Reshaping a minibinder for a cyclic nucleotide-binding domain protein

The target is a cyclic nucleotide-binding domain-containing protein from Alphaproteobacteria.

Target sequence: MHCNSLNNNHTNILSSSKKTQLFRKNQTIYSEKEKINNIFIILDGFVESSSSKKCSQKKITLQKGSSLGLIDTILDRPYSRNMCAKSTVSLAVIDKDFLKDILFNNSFSSVLIKSLVIDIDNKYPHTWS

Starting binder: VSAKEEIVSLPIKFLKLLQRLIFAAWENSQGKESSEEIAEILQELLESLKEIRKIRRKEEKAPEAQ

In silico complex, binder last:
């Protein structure tokens, strides 16, 4: 008897049925200016980060362990870069409200965190998203 | 390189801890037992924010020495 897939239905009860998302090479993950709903973490593969803005035109390759949309979520702004799979890519999918719940349920100062993130975003506009 | 690298690396350390926290919490929501790990990361994040705040307060009070 095969295990009933660990009762995968339990994972489908959550508001999001997509907890891991797969992308093929050259598939768009998200685009700059798109409304943000999710943060992603690269579980496997390579993602190319780019922007059409002249001050941010450098393409950066991101790999396992990198987050996508983390800074954008903290700053309450649309996705600031284009993200494209440069290999087969597996992403953890995190609702942005889940992040906010983690931070603020543990008495973290939102003012300090946003100020820190703004400084990083200004200093490293190509590296973090 | 060393002193200046330390000051610049502190905000990056904070973001990496935040990435670790988010990933650990995501794994926990997927059924992994990681509450002790999450508690440790939260403590490290709080300590990192305290350190950043101390440095920023020193910078506000010190004359702008080059």
């Amino acid at each position: 008897m095969h295990c009933n897939s660990l009762n995968n239905n339990h994972t489908n009860i959550l508001s999001s049925s997509k907890k891991t998302q797969l992308f093929r090479k050259n598939q768009t993950i998200y685009s700059e200016k798109e409304k943000i709903n999710n943060i992603f973490i690269i579980l496997d593969g390579f993602v190319e980060s780019s922007s059409s803005k002249k001050c941010s035109q450098k393409k950066i390759t991101l790999q396992k362990g990198s987050s996508l949309g983390l800074i954008d979520t903290i700053l309450d702004r649309p996705y600031s870069r284009n993200m494209c799979a440069k290999s087969t890519v597996s992403l953890a999918v995190i609702d942005k409200d889940f992040l906010k719940d983690i931070l603020f349920n543990n008495s973290f100062s939102s003012v300090l965190i946003k100020s820190l993130v703004i400084d990083i975003d200004n200093k490293y506009p190509h590296t973090w998203s | 390189v060393s002193a200046k690298e330390e000051i610049v690396s502190l905000p990056i350390k904070f973001l990496k801890l935040l990435q670790r926290l988010i990933f650990a919490a995501w794994e926990n929501s997927q059924g992994k037992e990681s509450s002790e790990e999450i508690a440790e990361i939260l403590q490290e994040l709080l300590e990192s924010l305290k350190e950043i705040r101390k440095i920023r307060r020193k910078e506000e009070k010190a004359p702008e020495a080059q």

All structures here are modeled, so every effect on binding is a prediction, not a measurement.

Round 1. On the binder's first helix, A25 touches target F98, while W26 lies against target L43, A92 and I94 and hydrogen-bonds to the K19 backbone. What do A25→I and W26→M do?

Result: The pair is computed to be strongly unfavorable, and the starting design remains the template. No reliable bound arrangement emerges. Losing tryptophan's broad ring and hydrogen-bond donor could be responsible, as could crowding at position 25.

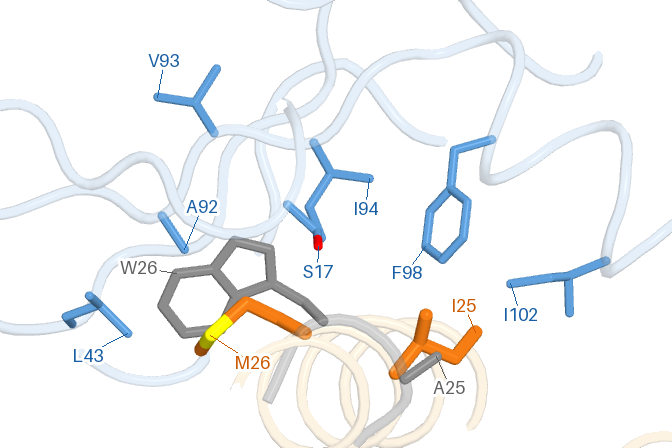
A25→I and W26→M near target L43, I94 and F98, with old side chains gray, new ones orange and target residues blue. The close-ups each come from a single predicted structure, whose polar contacts are dashed; the text follows the consensus of the predictions, so the two can differ.

Round 2. Binder L15 contacts target I71, I120 and W128, and binder Q30 grazes target K19. How do the shorter L15→V and Q30→N fare?

Result: They are expected to help, and both enter the template. V15 keeps the same hydrophobic partners, and N30 meets target K18. Shorter side chains may seat the first helix better, though neither substitution can be credited alone.

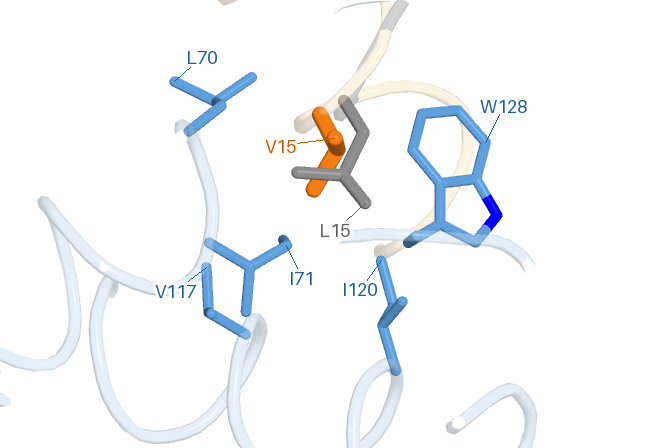
L15→V among target I71, I120 and W128.

Round 3. Binder A25 sits against target F98, and L49, on the binder's second helix, against target F108, L112 and I113. What follows from A25→Y and L49→M?

Result: The combination is expected to hurt and is dropped. Y25 adds target I102, but M49 loses I113, and binder P11, V15 and Q19 each give up a contact. The bulky ring may displace the first helix, or methionine may fit less well.

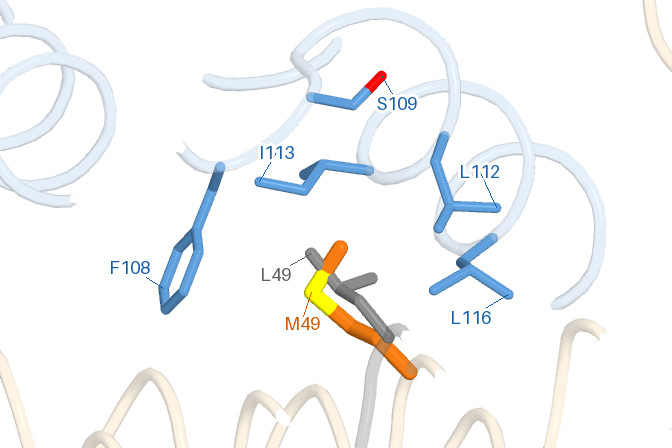
L49→M beside target F108, L112 and I113.

Round 4. Binder Q19 hydrogen-bonds to target S67 and touches W128, while binder I52 touches target L116. What about Q19→S with I52→W?

Result: This is computed to be highly unfavorable, so the template stands. S19 keeps the hydrogen bond but leaves W128, and W52 gains target I120 and a hydrogen bond to D119. The binder shifts, perhaps to accommodate the large ring, and its F14 loses target I113.

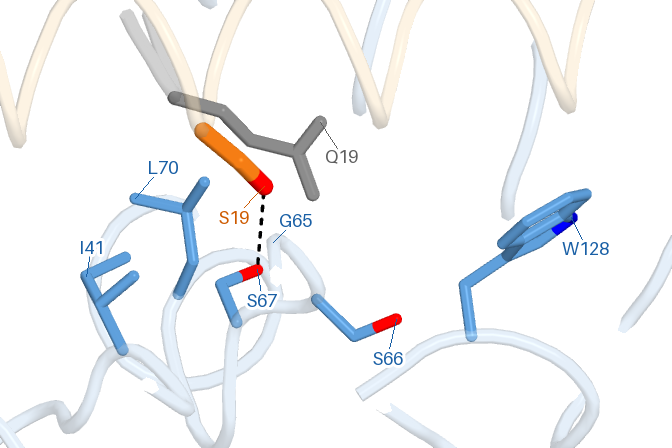
Q19→S near target S67 and W128.

Round 5. Binder F23 rests on target I41, and binder R53 brushes target L112. What is the effect of F23→L and R53→M?

Result: The substitutions are computed to be unfavorable and are left out. M53 settles against L112, while L23 only skims target I41 and L43. The aromatic ring may cover that strand surface better than leucine can.

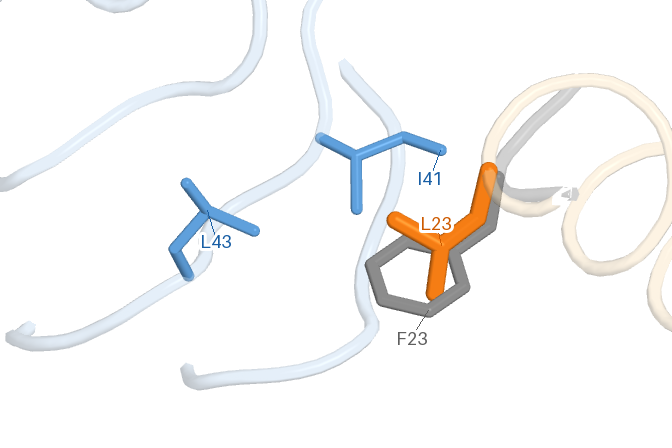
F23→L beside target I41 and L43.

Round 6. Binder I22 contacts target I41 and L99, and binder L46 contacts target F108. How does the design respond to I22→A and L46→E?

Result: Predicted binding is about the same, and the template is kept. A22 retains only L99, E46 still meets F108, and binder L21 gains target L99 and L103. That neighboring leucine may make up for the lost bulk.

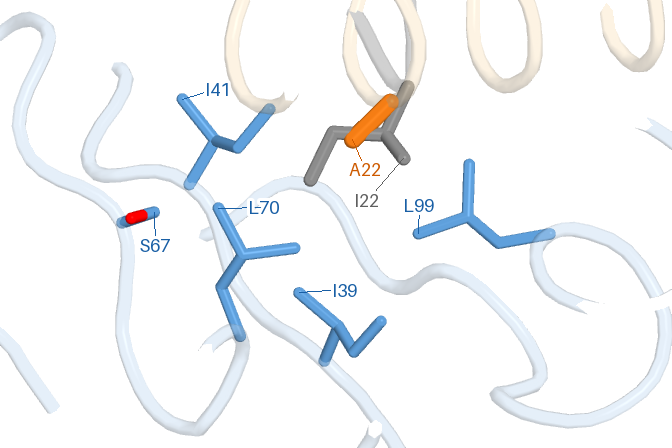
I22→A near target I41, L70 and L99.

Round 7. Binder I12 touches target I120 and Y124, and binder F14 touches target I113 and L116. What happens with I12→V and F14→Y?

Result: Together they are expected to hurt badly, and neither is kept. The binder cannot be placed with confidence, so contacts offer no explanation. One possibility is that tyrosine's hydroxyl is poorly tolerated against a nonpolar surface.

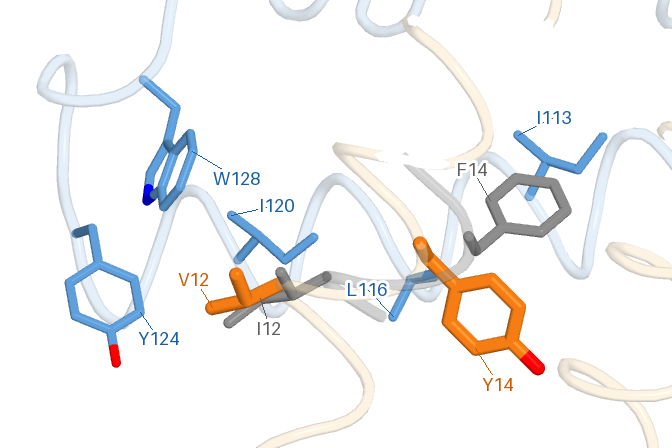
I12→V and F14→Y with target I113, L116, I120 and Y124.

Round 8. Binder F14 and I52 share target L116, and F14 also reaches target I113. What comes of the more polar F14→H and I52→T?

Result: The change is computed to be strongly unfavorable and is discarded. H14 holds only L116, T52 has no lasting partner, and the binder moves on the target. This stretch of target helix probably needs hydrophobic cover.

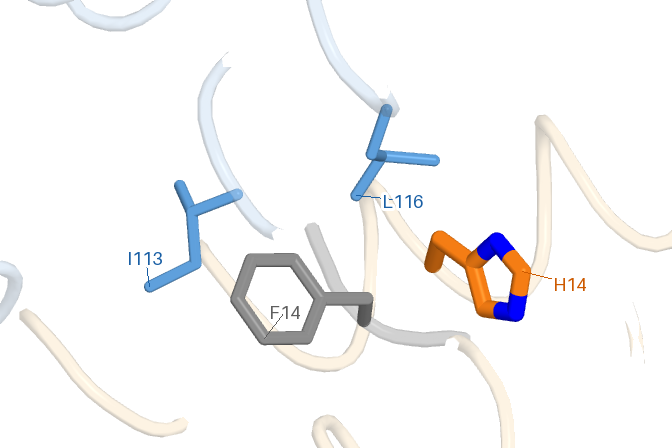
F14→H beside target I113 and L116.

Round 9. With binder A25 on target F98 and binder I52 on target L116, how do A25→E and I52→L compare?

Result: They are expected to hurt, leaving the template as it is. L52 keeps L116 and E25 adds target I102, but binder W26 loses its hydrogen bond to the target K19 backbone. A longer, charged side chain among hydrophobic residues may disturb the adjacent tryptophan.

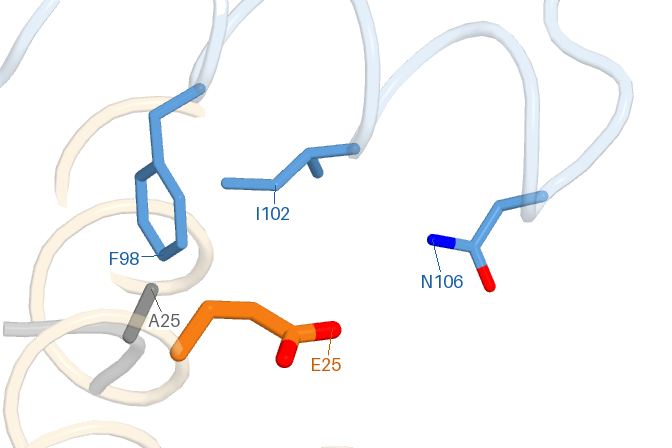
A25→E near target F98 and I102.

Round 10. Binder P11 lies against target L116 and I120, while binder N28 has no consistent target partner. What do P11→E and N28→Y bring?

Result: The pair is computed to be favorable and joins the template. E11 keeps I120, forms a salt bridge with target K123 and hydrogen-bonds to Y124. Binder Y28 makes no lasting contact here. The new polar links are a plausible cause, and removing proline may steady the helix, but the substitutions are not tested separately.

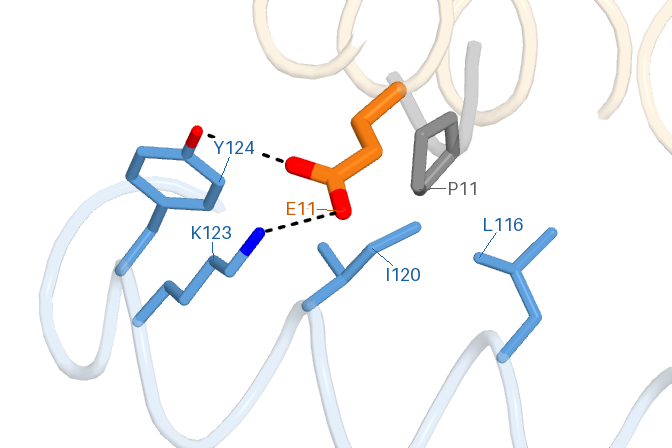
P11→E among target L116, I120, K123 and Y124.

Round 11. Binder I12 now touches target W128, and binder K50 has no stable contact. Do I12→V and K50→V matter?

Result: They are computed to be roughly neutral and are not adopted. V12 still reaches W128, and V50 remains unengaged. Tolerance of valine here suggests that F14→Y is the larger problem in round 7, although the template differs.

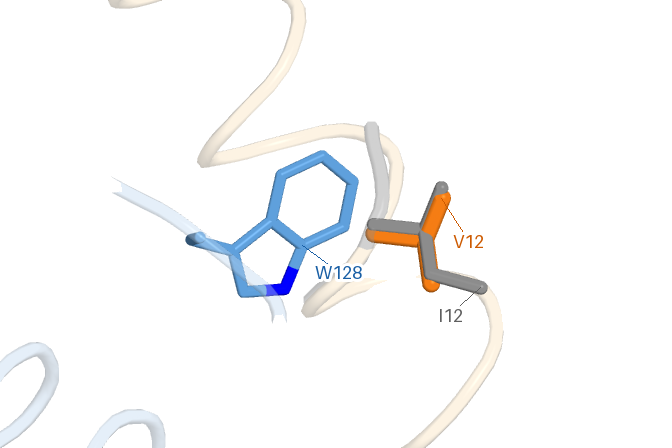
I12→V beside target W128.

Round 12. Binder I22 now contacts target I39, I41, L70, I94 and L99, while I38, on the binder's second helix, grazes target I102. What about I22→A with I38→V?

Result: This combination is expected to help and becomes the template. A22 keeps only L99, V38 sits against I102, and binder E11 adds close contact with target Y124. Less bulk may let the helices settle better. Since I22→A is part of a neutral pair in round 6, the gain may depend on V38 or the newer template.

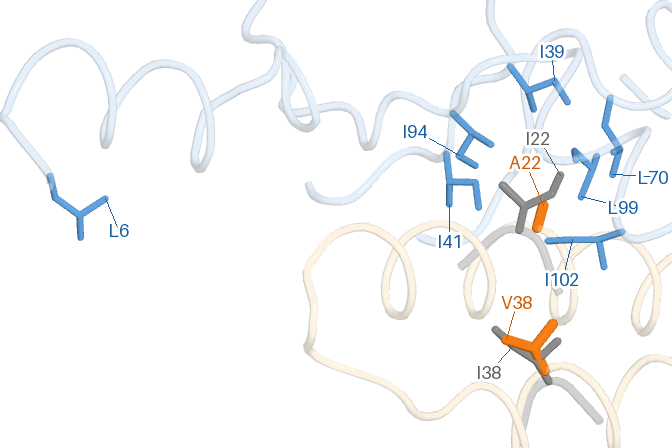
I22→A and I38→V near target I41, L70, L99 and I102.

Round 13. Binder A22 touches target L99, and binder L46 lightly meets target S109 and I113. How do A22→D and L46→Q fare?

Result: They are computed to be unfavorable and are set aside. Q46 touches target F108. D22 meets target I41 and L70 and hydrogen-bonds to S67, while binder Q19 loses its own bond to that serine. Placing a charge among nonpolar residues probably carries a cost that an exchanged hydrogen bond cannot repay.

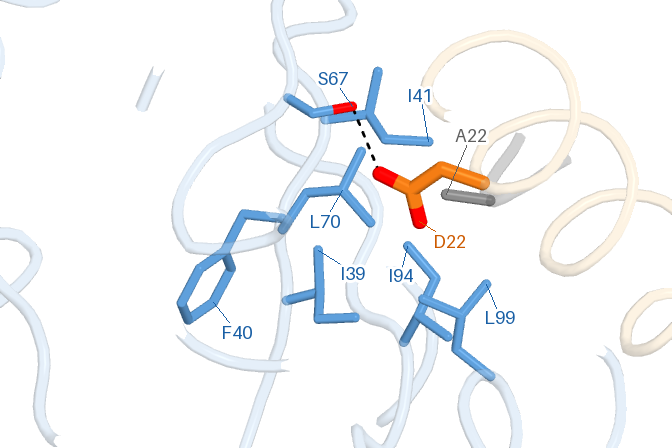
A22→D among target I41, S67, L70 and L99.

Round 14. Binder W26 covers target L43, A92 and I94 and bonds to the K19 backbone, while binder R56 forms a salt bridge with target D119. What follows from W26→M and R56→Q?

Result: The substitutions are expected to hurt, so both old residues stay. M26 keeps A92 and I94 but loses L43 and the hydrogen bond, and Q56 lets go of the target. Losses at either site could account for the decline.

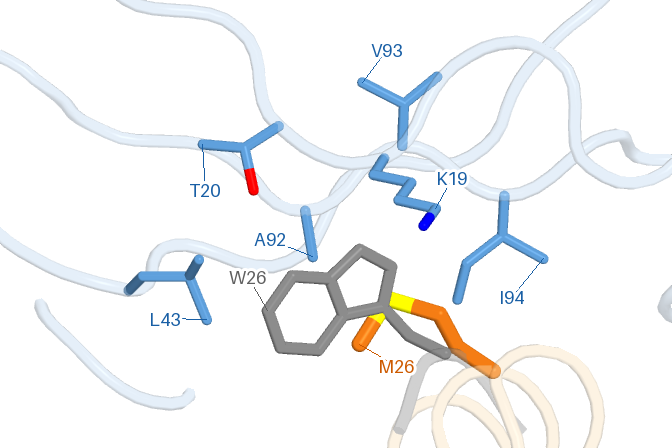
W26→M near target K19, L43, A92 and I94.

Round 15. Binder L45 just reaches target L103, and binder R53 lies along target L112. What do L45→V and R53→Q change?

Result: Little difference in binding is expected, and the template stands. V45 still grazes L103, Q53 eases away from L112, and binder L49 gains target I113. Both substituted positions appear peripheral.

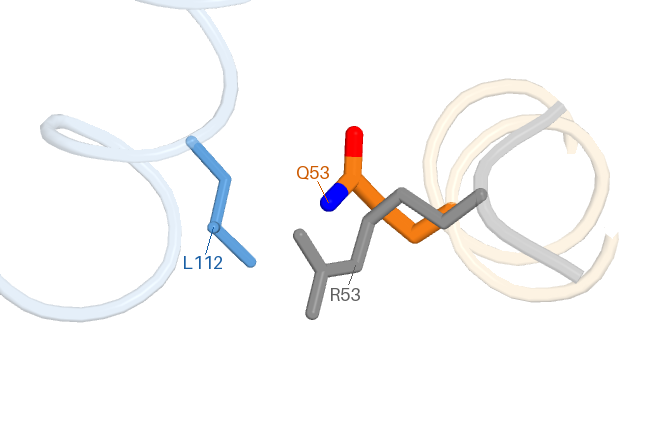
R53→Q beside target L112.

Round 16. Binder I12 contacts target W128, and binder I52 contacts target L116. What is the effect of I12→V and I52→L?

Result: The computed effect is about neutral, and neither is carried forward. Both keep their partners, so similar aliphatic side chains seem interchangeable here. This also points to A25→E as the likelier liability in round 9.

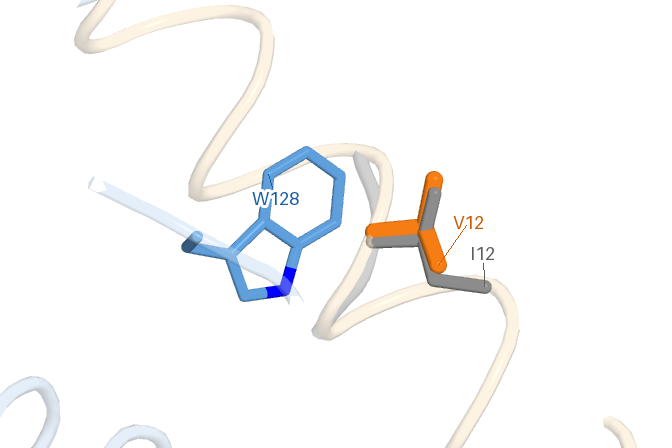
I12→V next to target W128.

Round 17. Binder S29 brushes target K19 and F98, while binder K50 lacks a regular partner. What happens with S29→T and K50→V?

Result: Modeled binding is essentially unchanged, as is the template. T29 rests on F98 and V50 stays unengaged, while binder L21 loses target L103. The gain and loss may cancel.

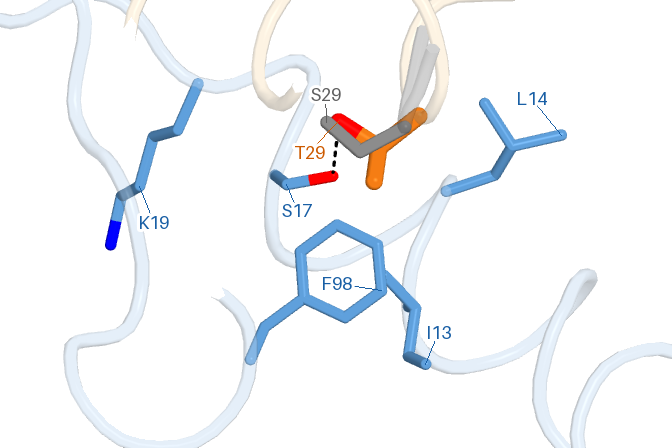
S29→T near target K19 and F98.

The best design is the template from round 12, carrying P11→E, L15→V, I22→A, N28→Y, Q30→N and I38→V. It is computed to be far more favorable than the start, with a confidently modeled interface.

Final binder: VSAKEEIVSLEIKFVKLLQRLAFAAWEYSNGKESSEEVAEILQELLESLKEIRKIRRKEEKAPEAQ

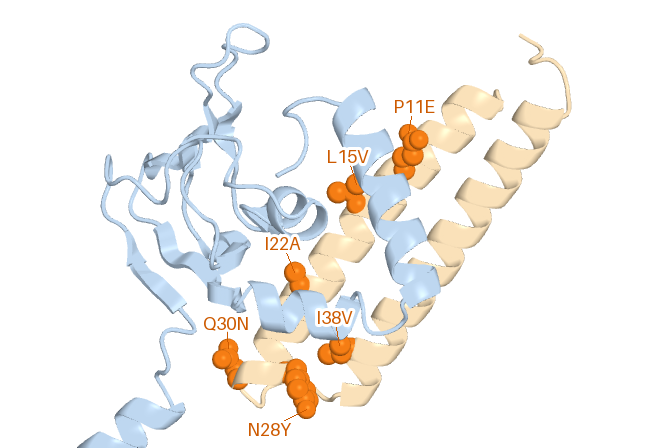
The final complex, with the target pale blue, the binder pale orange and side chains that differ from the start as orange spheres.

The predictions favor a hydrophobic binder face supported by a few well-placed polar groups. Binder F14, L49 and I52 cover target L116, and binder I12 and V15 meet target W128. Phenylalanine is preferred at 14, while similar aliphatic residues serve at 12 and 52. Binder L18, L21, A22, A25, Y28 and V38 line the target helix from F98 to L103, with alanine suiting 22 and 25. Aromatic binder residues F23 and W26 cover the target's strands.

The favored polar links join binder E11 to target K123 and Y124, binder Q19 to target S67, binder W26 to the target K19 backbone, and binder R56 to target D119. Binder positions 29, 45 and 50 look more forgiving.

With the caution that every substitution is tested in a pair, the predictions favor avoiding more polar rings at binder position 14, aspartate at 22, larger residues at 25, loss of the rings at 23 and 26, and very bulky or polar residues at 52. Fit appears to matter more than size, since a side chain that gains contacts can cost its neighbors theirs.